Side-chain variation in a minibinder against a Pseudomonas toxin

The site on this target, the toxin component of a Pseudomonas toxin-antitoxin system, poses a problem of mixed chemistry. Its strands place hydrophobic side chains among small hydroxyl-bearing ones, with arginines and lysines close by. A binder has to cover the nonpolar surface while accommodating polar groups that would otherwise face water. All structures and binding effects described here are computed, not measured.

Target sequence: MVNTTSKPRYDLRSMQRAAKEARGLTITPRARQDAENLGYDLPGIRSLVARLEPSDFDHVWILKDDRGRVKLDIEGKEIAMDVYSPWIEAPNGDRCRIYLKMKLTHNTFAITSIQSFHQKRK

Starting minibinder, 75 residues: MSEELKKLVEAYKEGEQAVYDLAEEFAKEDPSLLEALYQEAYEVEAENGDASDEEEIMYLDIMAAYQFFKALIEQ

Structure prediction before any mutation:
Amino acid sequence: MVNTTSKPRYDLRSMQRAAKEARGLTITPRARQDAENLGYDLPGIRSLVARLEPSDFDHVWILKDDRGRVKLDIEGKEIAMDVYSPWIEAPNGDRCRIYLKMKLTHNTFAITSIQSFHQKRK
Amino acid sequence: MSEELKKLVEAYKEGEQAVYDLAEEFAKEDPSLLEALYQEAYEVEAENGDASDEEEIMYLDIMAAYQFFKALIEQ
């Protein structure tokens, strides 16, 4: 079933292309540690991003304040990330669905930024 | 936290372009500094066990600005 509540904010192919480049991927230390706990090294993370399909898209995540109100940047725009939740067989042997939250940070020189990379709860 | 990274955190309040403009200025003055500041931003966030989503996104954007200028220089 296509996600009928939202469409991705970022072009998946562009994020995949950026993530293949040595300087085209950033990841938080927390997401990096969570990925390593599943057995992914950096090349493994890049490979997982490269294998994502449109059907793996789950929803758009939007930054909100403590009261649940959308928190806009200085230009009045939403700060959004796309969540993908593929089923994977992790290098540590686990078969699980992951929560992969990422965005494209620059339109003209694209960098894929990963904020979350952890096992999704059932 | 170094004075350079503190300036980038303050610049983030003015928007992503302000971060890129300042990172470019640092890169022009001392290109070897870019990798050190990238590593510092990473380490500061790693030590912040209670970082909010907004703080994590800020550090991601700062690190992305450094990656961008490193890529340009390495061409």

The binder engages mainly through helix 4. Its Leu60 and Ala64 sit against the target's strands, while its Glu54, Glu56, Asp61 and Glu74 pair with target Lys71, Arg30, Lys103 and Arg23, respectively. Helix 3 lies against target Pro29, and helix 2 reaches target His106. Each variant is built on and compared with the working design, the best sequence up to that point.

Here Glu56→Gln with Ala64→Leu sharply lowers predicted binding. In the working design, Glu56 forms a salt bridge with target Arg30 and a hydrogen bond with target Gln115, while Ala64 rests against target Thr105 and Ile111. The variant has no reliable pose, so lost charge pairing and crowding by leucine are only inferences.

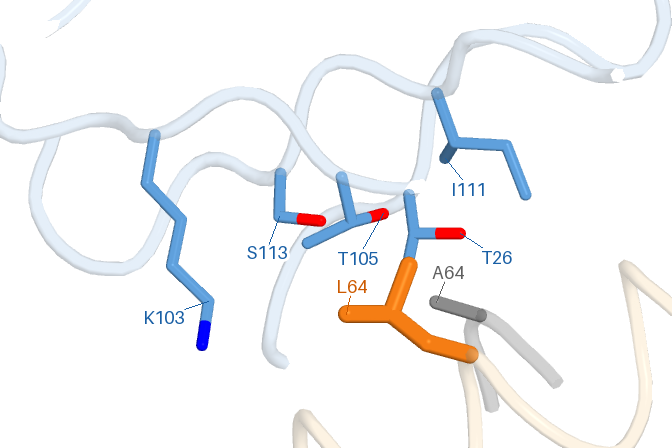
Ala64→Leu near target Thr105, Ile111 and Ser113, with the old side chain gray, the new one orange and target residues blue. Each close-up shows one of several predicted models, with close polar atoms joined by dashes; the text counts only contacts that most of the models share.

When Lys13→Leu and Lys70→Tyr are introduced, the modelled complex is weaker. Position 13, in helix 1, only grazes target Ile74 with either side chain. Tyr70 keeps the packing against target Arg23 and removes a neighbouring positive charge, and binder Tyr59 gains contact with target Thr28 and Pro29. These seemingly favorable changes do not explain the decline.

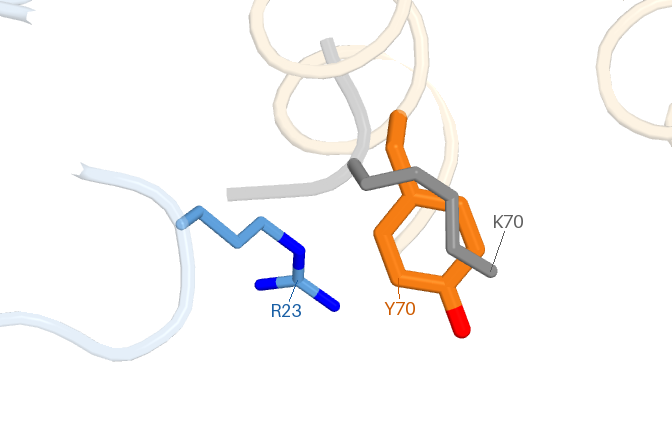
Lys70→Tyr beside target Arg23.

The Tyr42→Phe, Glu54→Asn mutant looks like a large step backward in predicted binding. Tyr42 of helix 3 ordinarily lies on target Pro29, and Glu54 touches target Leu63 while pairing with target Lys71. Shorter, neutral asparagine cannot keep that salt bridge, but the variant's placement is uncertain, and the missing tyrosine hydroxyl may also matter.

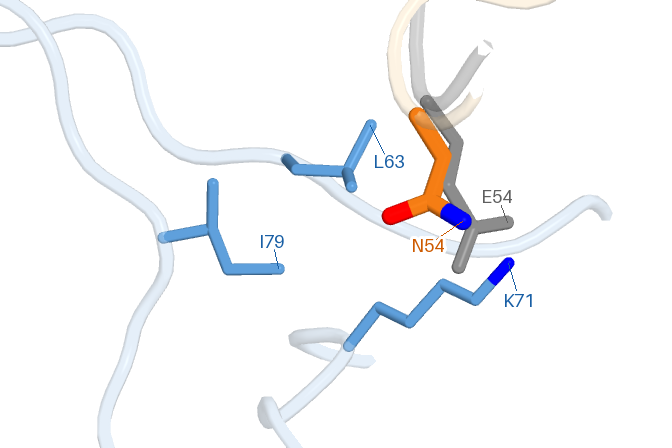
Glu54→Asn near target Leu63, Lys71 and Ile79.

The substitution set Leu60→Ser and Ala64→His is computed to underperform the working design by a wide margin. Leu60 normally nestles between the target segments Thr26 to Thr28 and Ser113 to Gln115. No dependable complex emerges. Serine plausibly leaves this space underfilled, while histidine puts a ring where only a methyl group sat.

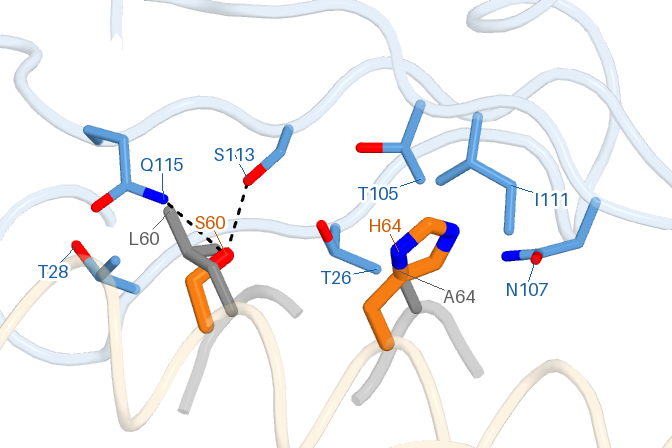
Leu60→Ser and Ala64→His among target Thr26, Thr105, Ile111 and Ser113.

The Asp53→Glu, Phe68→Glu variant is predicted to bind far less tightly than the working design. Glu53 stays against target Trp61 but trades a hydrogen bond with target Gln115 for a salt bridge with target Lys101. Glu68 keeps contact with target Phe109 and adds hydrogen bonds to target Asn107 and Thr108. Meanwhile, binder Tyr20 and Ala64 leave target His106 and Thr105, and binder Gln67 loses its hydrogen bond to target Arg23. The new polar contacts apparently fail to repay those losses.

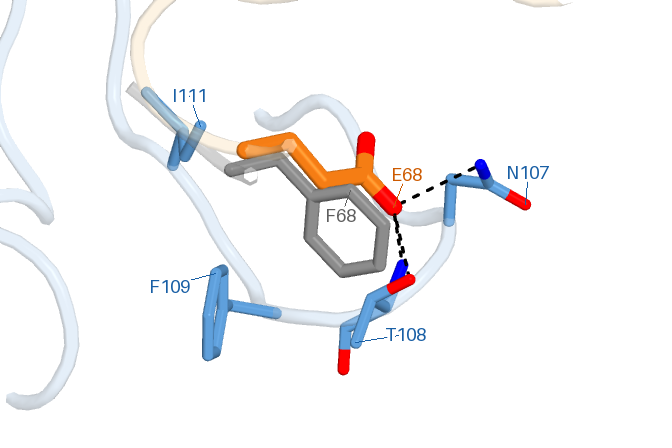
Phe68→Glu beside target Asn107, Thr108 and Phe109.

There is reason to expect that Gly15→Glu with Ile57→Gln makes binding much weaker. Gly15, in a binder loop, merely brushes target Ile74, whereas Ile57 lies against target Trp61 and Ile79. An amide probably suits that hydrophobic patch poorly, though losing glycine could also strain the loop. The variant cannot be placed with confidence.

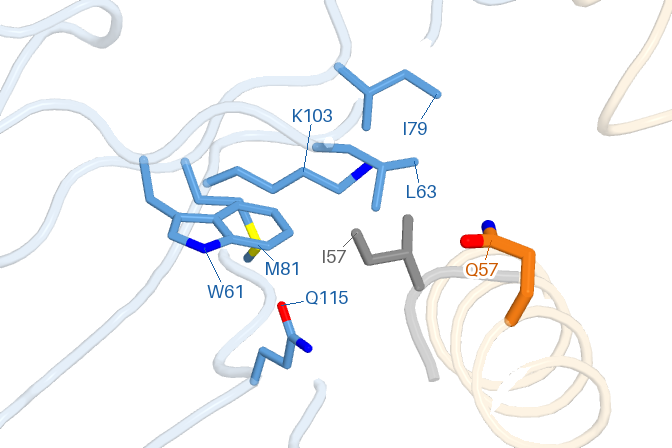
Ile57→Gln, superimposed on the working design's pose, near target Trp61, Ile79 and Met81.

Here Leu60→Tyr with Ala71→Arg greatly lowers predicted binding. Both mutations add bulk, at the central strand contact and where Ala71 meets target Arg23 and Phe109. With no trustworthy pose, crowding by tyrosine and repulsion between the arginines remain plausible but unconfirmed.

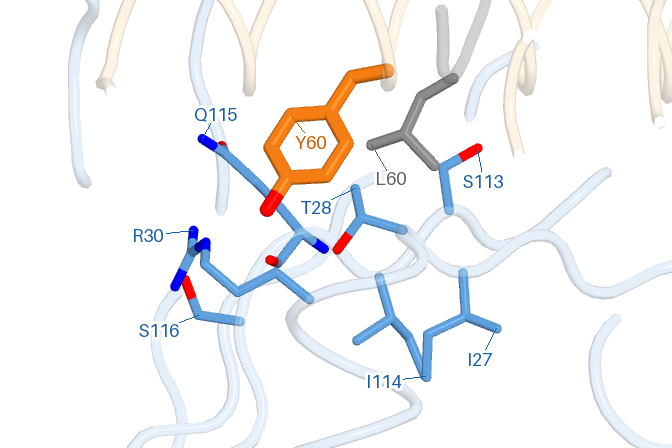
Leu60→Tyr, overlaid on the working design's pose, near target Ile27, Thr28 and Gln115.

When Leu60→Phe and Glu74→Arg are introduced, the modelled complex is much weaker and has no well-defined arrangement. Phenylalanine preserves hydrophobicity, but its flat ring may fit the strands less well than leucine. Arg74 also puts a like charge in place of a salt-bridge partner of target Arg23, so either mutation could be responsible.

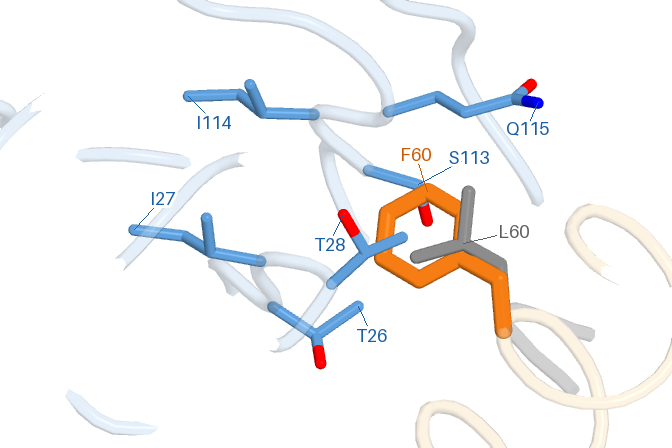
Leu60→Phe among target Thr26, Thr28, Ser113 and Gln115.

The Gln67→Asp, Phe68→Thr mutant looks like a major setback in the predictions. Gln67 normally hydrogen-bonds to target Arg23 and the backbone of target Leu25, and Phe68 leans on target Phe109. Aspartate is shorter and lacks the amide donor, while threonine offers less nonpolar surface. No reliable pose is available to check either explanation.

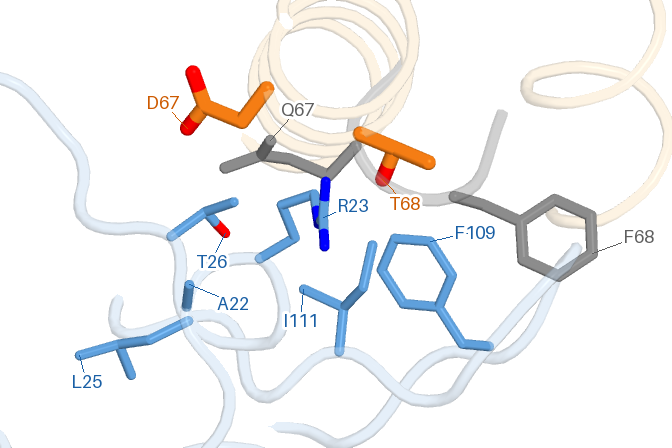
Gln67→Asp and Phe68→Thr near target Arg23, Leu25 and Phe109.

The pair Leu60→Ile and Lys70→Glu falls far below the working design in computed binding. Glu70 turns a like-charge approach to target Arg23 into a salt bridge, but the binder shifts. Ile60 touches target Lys103 and Ser113, giving up most of leucine's footprint, and binder Tyr42 and Ala46 leave target Pro29. Branching closer to the backbone may be enough to upset the fit at position 60.

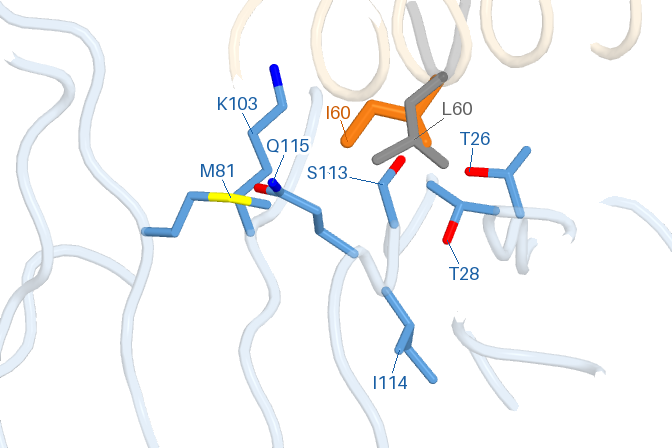
Leu60→Ile near target Thr26, Lys103, Ser113 and Gln115.

The Glu56→Asn, Phe68→Leu variant is expected to bind much less tightly than the working design. Asparagine gives up the charge that pairs with target Arg30, and leucine removes the aromatic ring beside target Phe109. The geometry is unresolved, but a decline with both amides at position 56 is consistent with a role for its carboxylate.

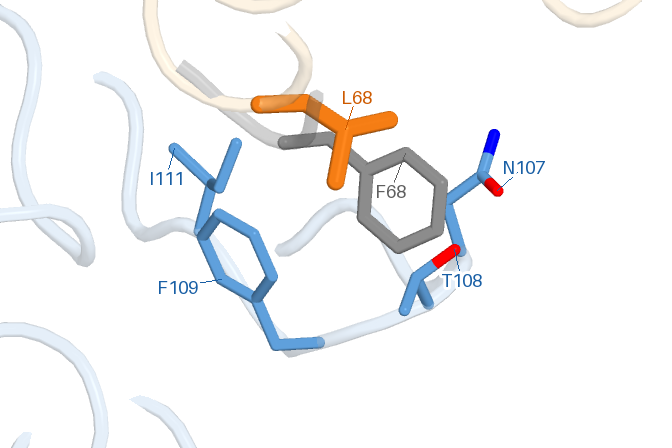
Phe68→Leu beside target Phe109 and Ile111.

There is reason to expect that Gly15→Asn with Gln67→Leu makes binding neither appreciably stronger nor weaker. Position 15 still just skims target Ile74. Leu67 loses glutamine's hydrogen bonds but lies against target Arg23 and Ile111, and binder Leu72 reaches target Phe109. Nonpolar packing may offset the polar loss. The starting sequence remains the working design.

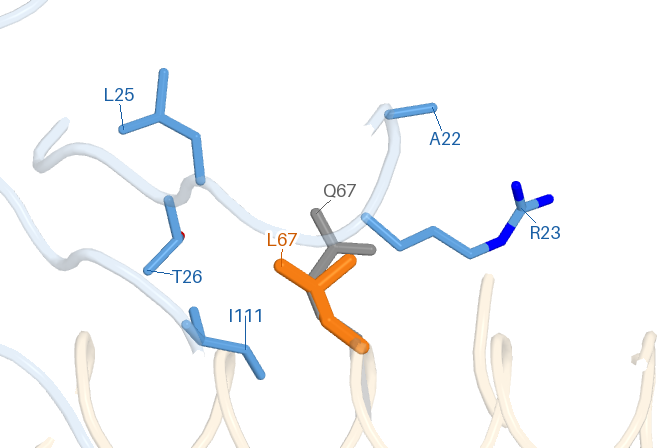
Gln67→Leu near target Arg23, Leu25 and Ile111.

Here Tyr20→Phe with Phe69→Tyr raises predicted binding. Phe20, in helix 2, keeps tyrosine's contact with target His106 and adds target Thr105, perhaps because the ring settles more easily without a hydroxyl. Position 69 makes no persistent target contact in either form, although an indirect contribution cannot be excluded. Both mutations enter the working design.

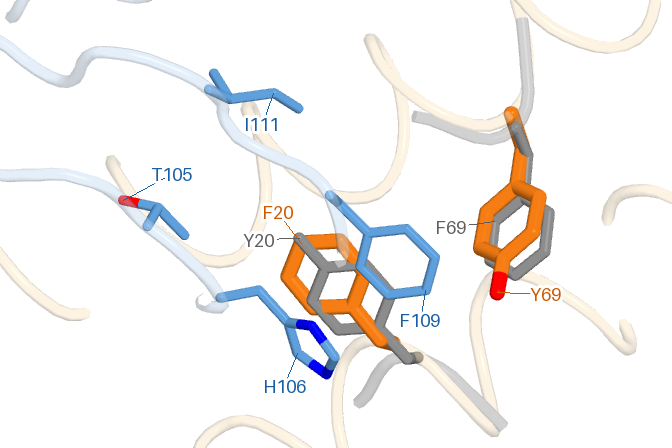
Tyr20→Phe and Phe69→Tyr with target Thr105, His106 and Phe109.

When Ala64→Thr and Phe68→Lys are introduced, the modelled complex is far weaker. Thr64 retains alanine's packing and adds hydrogen bonds to target Thr26 and Ser113, while Lys68 lies along target Asn107, Phe109 and Ile111. However, target His106 loses both its contact with binder Phe20 and its backbone hydrogen bond with binder Glu16, suggesting that the local gains come at the expense of helix 2.

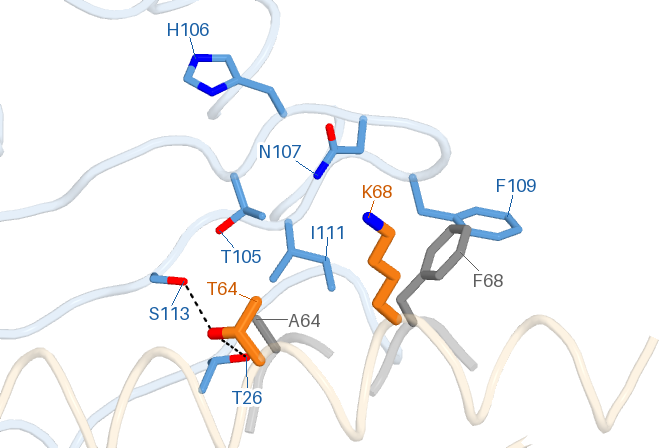
Ala64→Thr and Phe68→Lys among target Thr26, His106, Phe109 and Ser113.

The Ala64→Thr, Gln67→Asn mutant looks like a substantial step backward in predicted affinity. Thr64 makes the same new hydrogen bonds, and Asn67 exchanges a hydrogen bond to target Arg23 for one to target Thr26. Binder Glu16 turns to target Lys103 and Thr105, and the same contacts with target His106 disappear. This recurrence points to the shared threonine, whose bulk may disturb the seating of helix 2, although it is never tested alone.

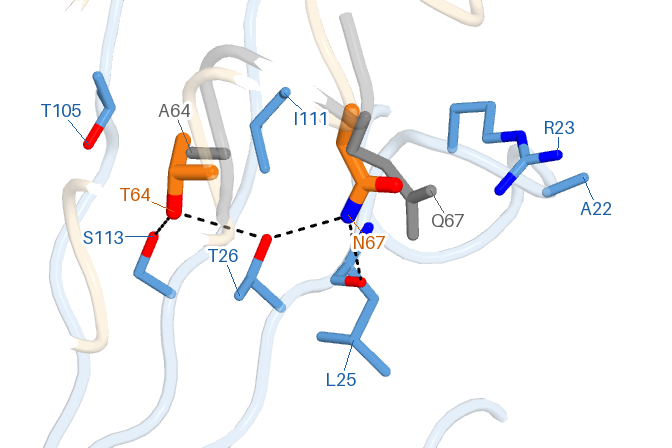
Gln67→Asn and Ala64→Thr near target Arg23, Thr26, Thr105 and Ser113.

The substitution set Glu16→Tyr and Tyr42→His is predicted to underperform the working design severely. Tyr16 still touches target Thr105 but loses glutamate's packing and backbone hydrogen bond at target His106, and binder Phe20 leaves both residues. His42 preserves the contact with target Pro29, so the disruption at helix 2 is the more visible explanation.

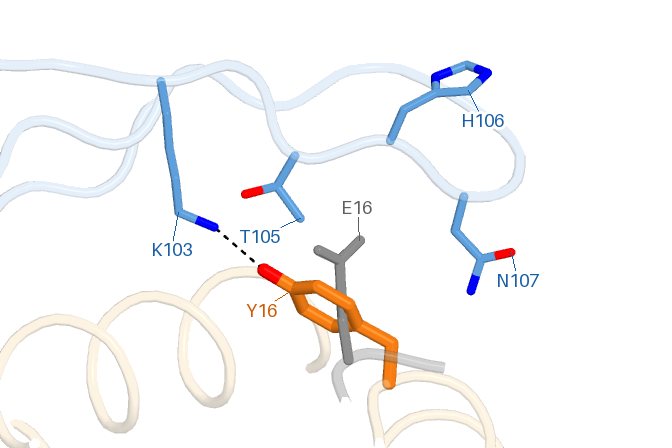
Glu16→Tyr near target Lys103, Thr105 and His106.

The Phe68→Lys, Lys70→Met variant is predicted to bind more tightly than the working design. Lys68 maintains contact with target Phe109, presumably through its methylene chain, and binder Glu45 regains contact with target Thr28. Met70 lies against target Arg23 without lysine's positive charge. Relief of repulsion may help, but it cannot be the whole account, since the Tyr70 and Glu70 variants also remove that charge and fare worse alongside their partner mutations. Both Lys68 and Met70 are carried forward.

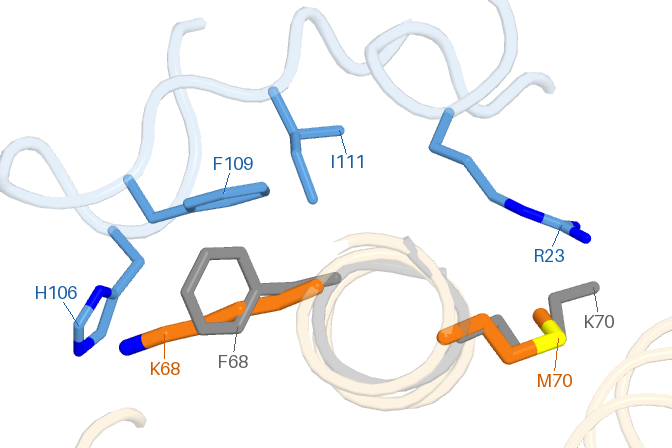
Phe68→Lys and Lys70→Met with target Arg23 and Phe109.

There is reason to expect that Phe20→Thr with Ala71→Asp makes binding much weaker. Thr20 loses target Thr105 and scarcely reaches target His106, and Asp71 stays against target Arg23 but leaves target Phe109. That arginine also loses its salt bridge with binder Glu35 and its hydrogen bond with binder Gln67. Threonine seems too short, and the added carboxylate may unsettle an existing polar network. Neither mutation is retained.

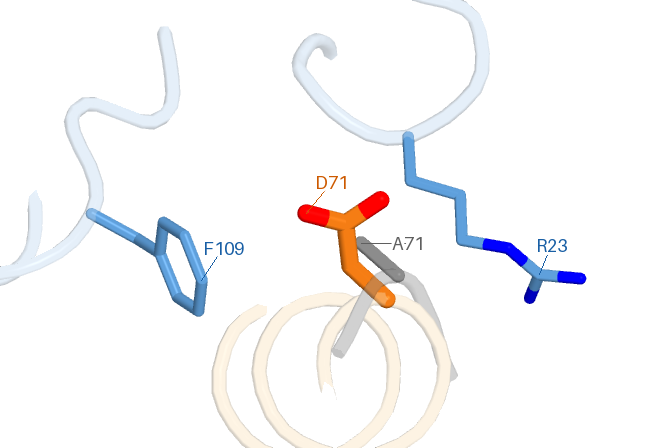
Ala71→Asp beside target Arg23 and Phe109.

The best design overall carries Tyr20→Phe, Phe68→Lys, Phe69→Tyr and Lys70→Met. Its interface is modelled with confidence, and its predicted binding is far better than that of the starting design.

Final sequence: MSEELKKLVEAYKEGEQAVFDLAEEFAKEDPSLLEALYQEAYEVEAENGDASDEEEIMYLDIMAAYQKYMALIEQ

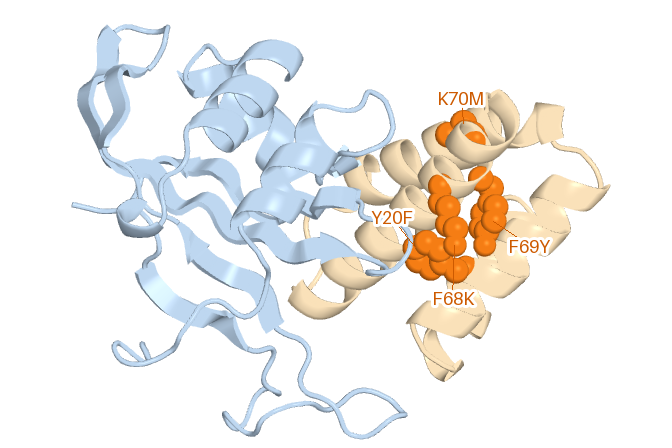
The whole final complex, with the target pale blue, the binder pale orange and side chains that differ from the start as orange spheres.

Because the mutations come in pairs, preferences at single positions are inferred. The predictions favor a closely fitted nonpolar face on helix 4: leucine at 60 against the target's strands, isoleucine at 57 against target Trp61 and Ile79, and alanines at 64 and 71. Around it they favor keeping the acidic partners of the target's basic residues, with binder Glu54 facing Lys71, Glu56 facing Arg30, and Glu74 facing Arg23. The salt bridges of binder Glu35 and Asp61 also appear in the final design, but these positions are untested. On helix 2, the favored arrangement has Phe20 and Glu16 holding the target loop at His106.

Other binder positions allow some latitude. Position 67 accepts glutamine or leucine, and lysine at 68 is favored together with neutral, flexible methionine at 70. The predictions argue against reshaping Leu60, enlarging either alanine, making position 57 polar, or removing the established acidic partners. They also disfavor adding hydrogen bonds or salt bridges at the cost of packing against target His106 or Pro29.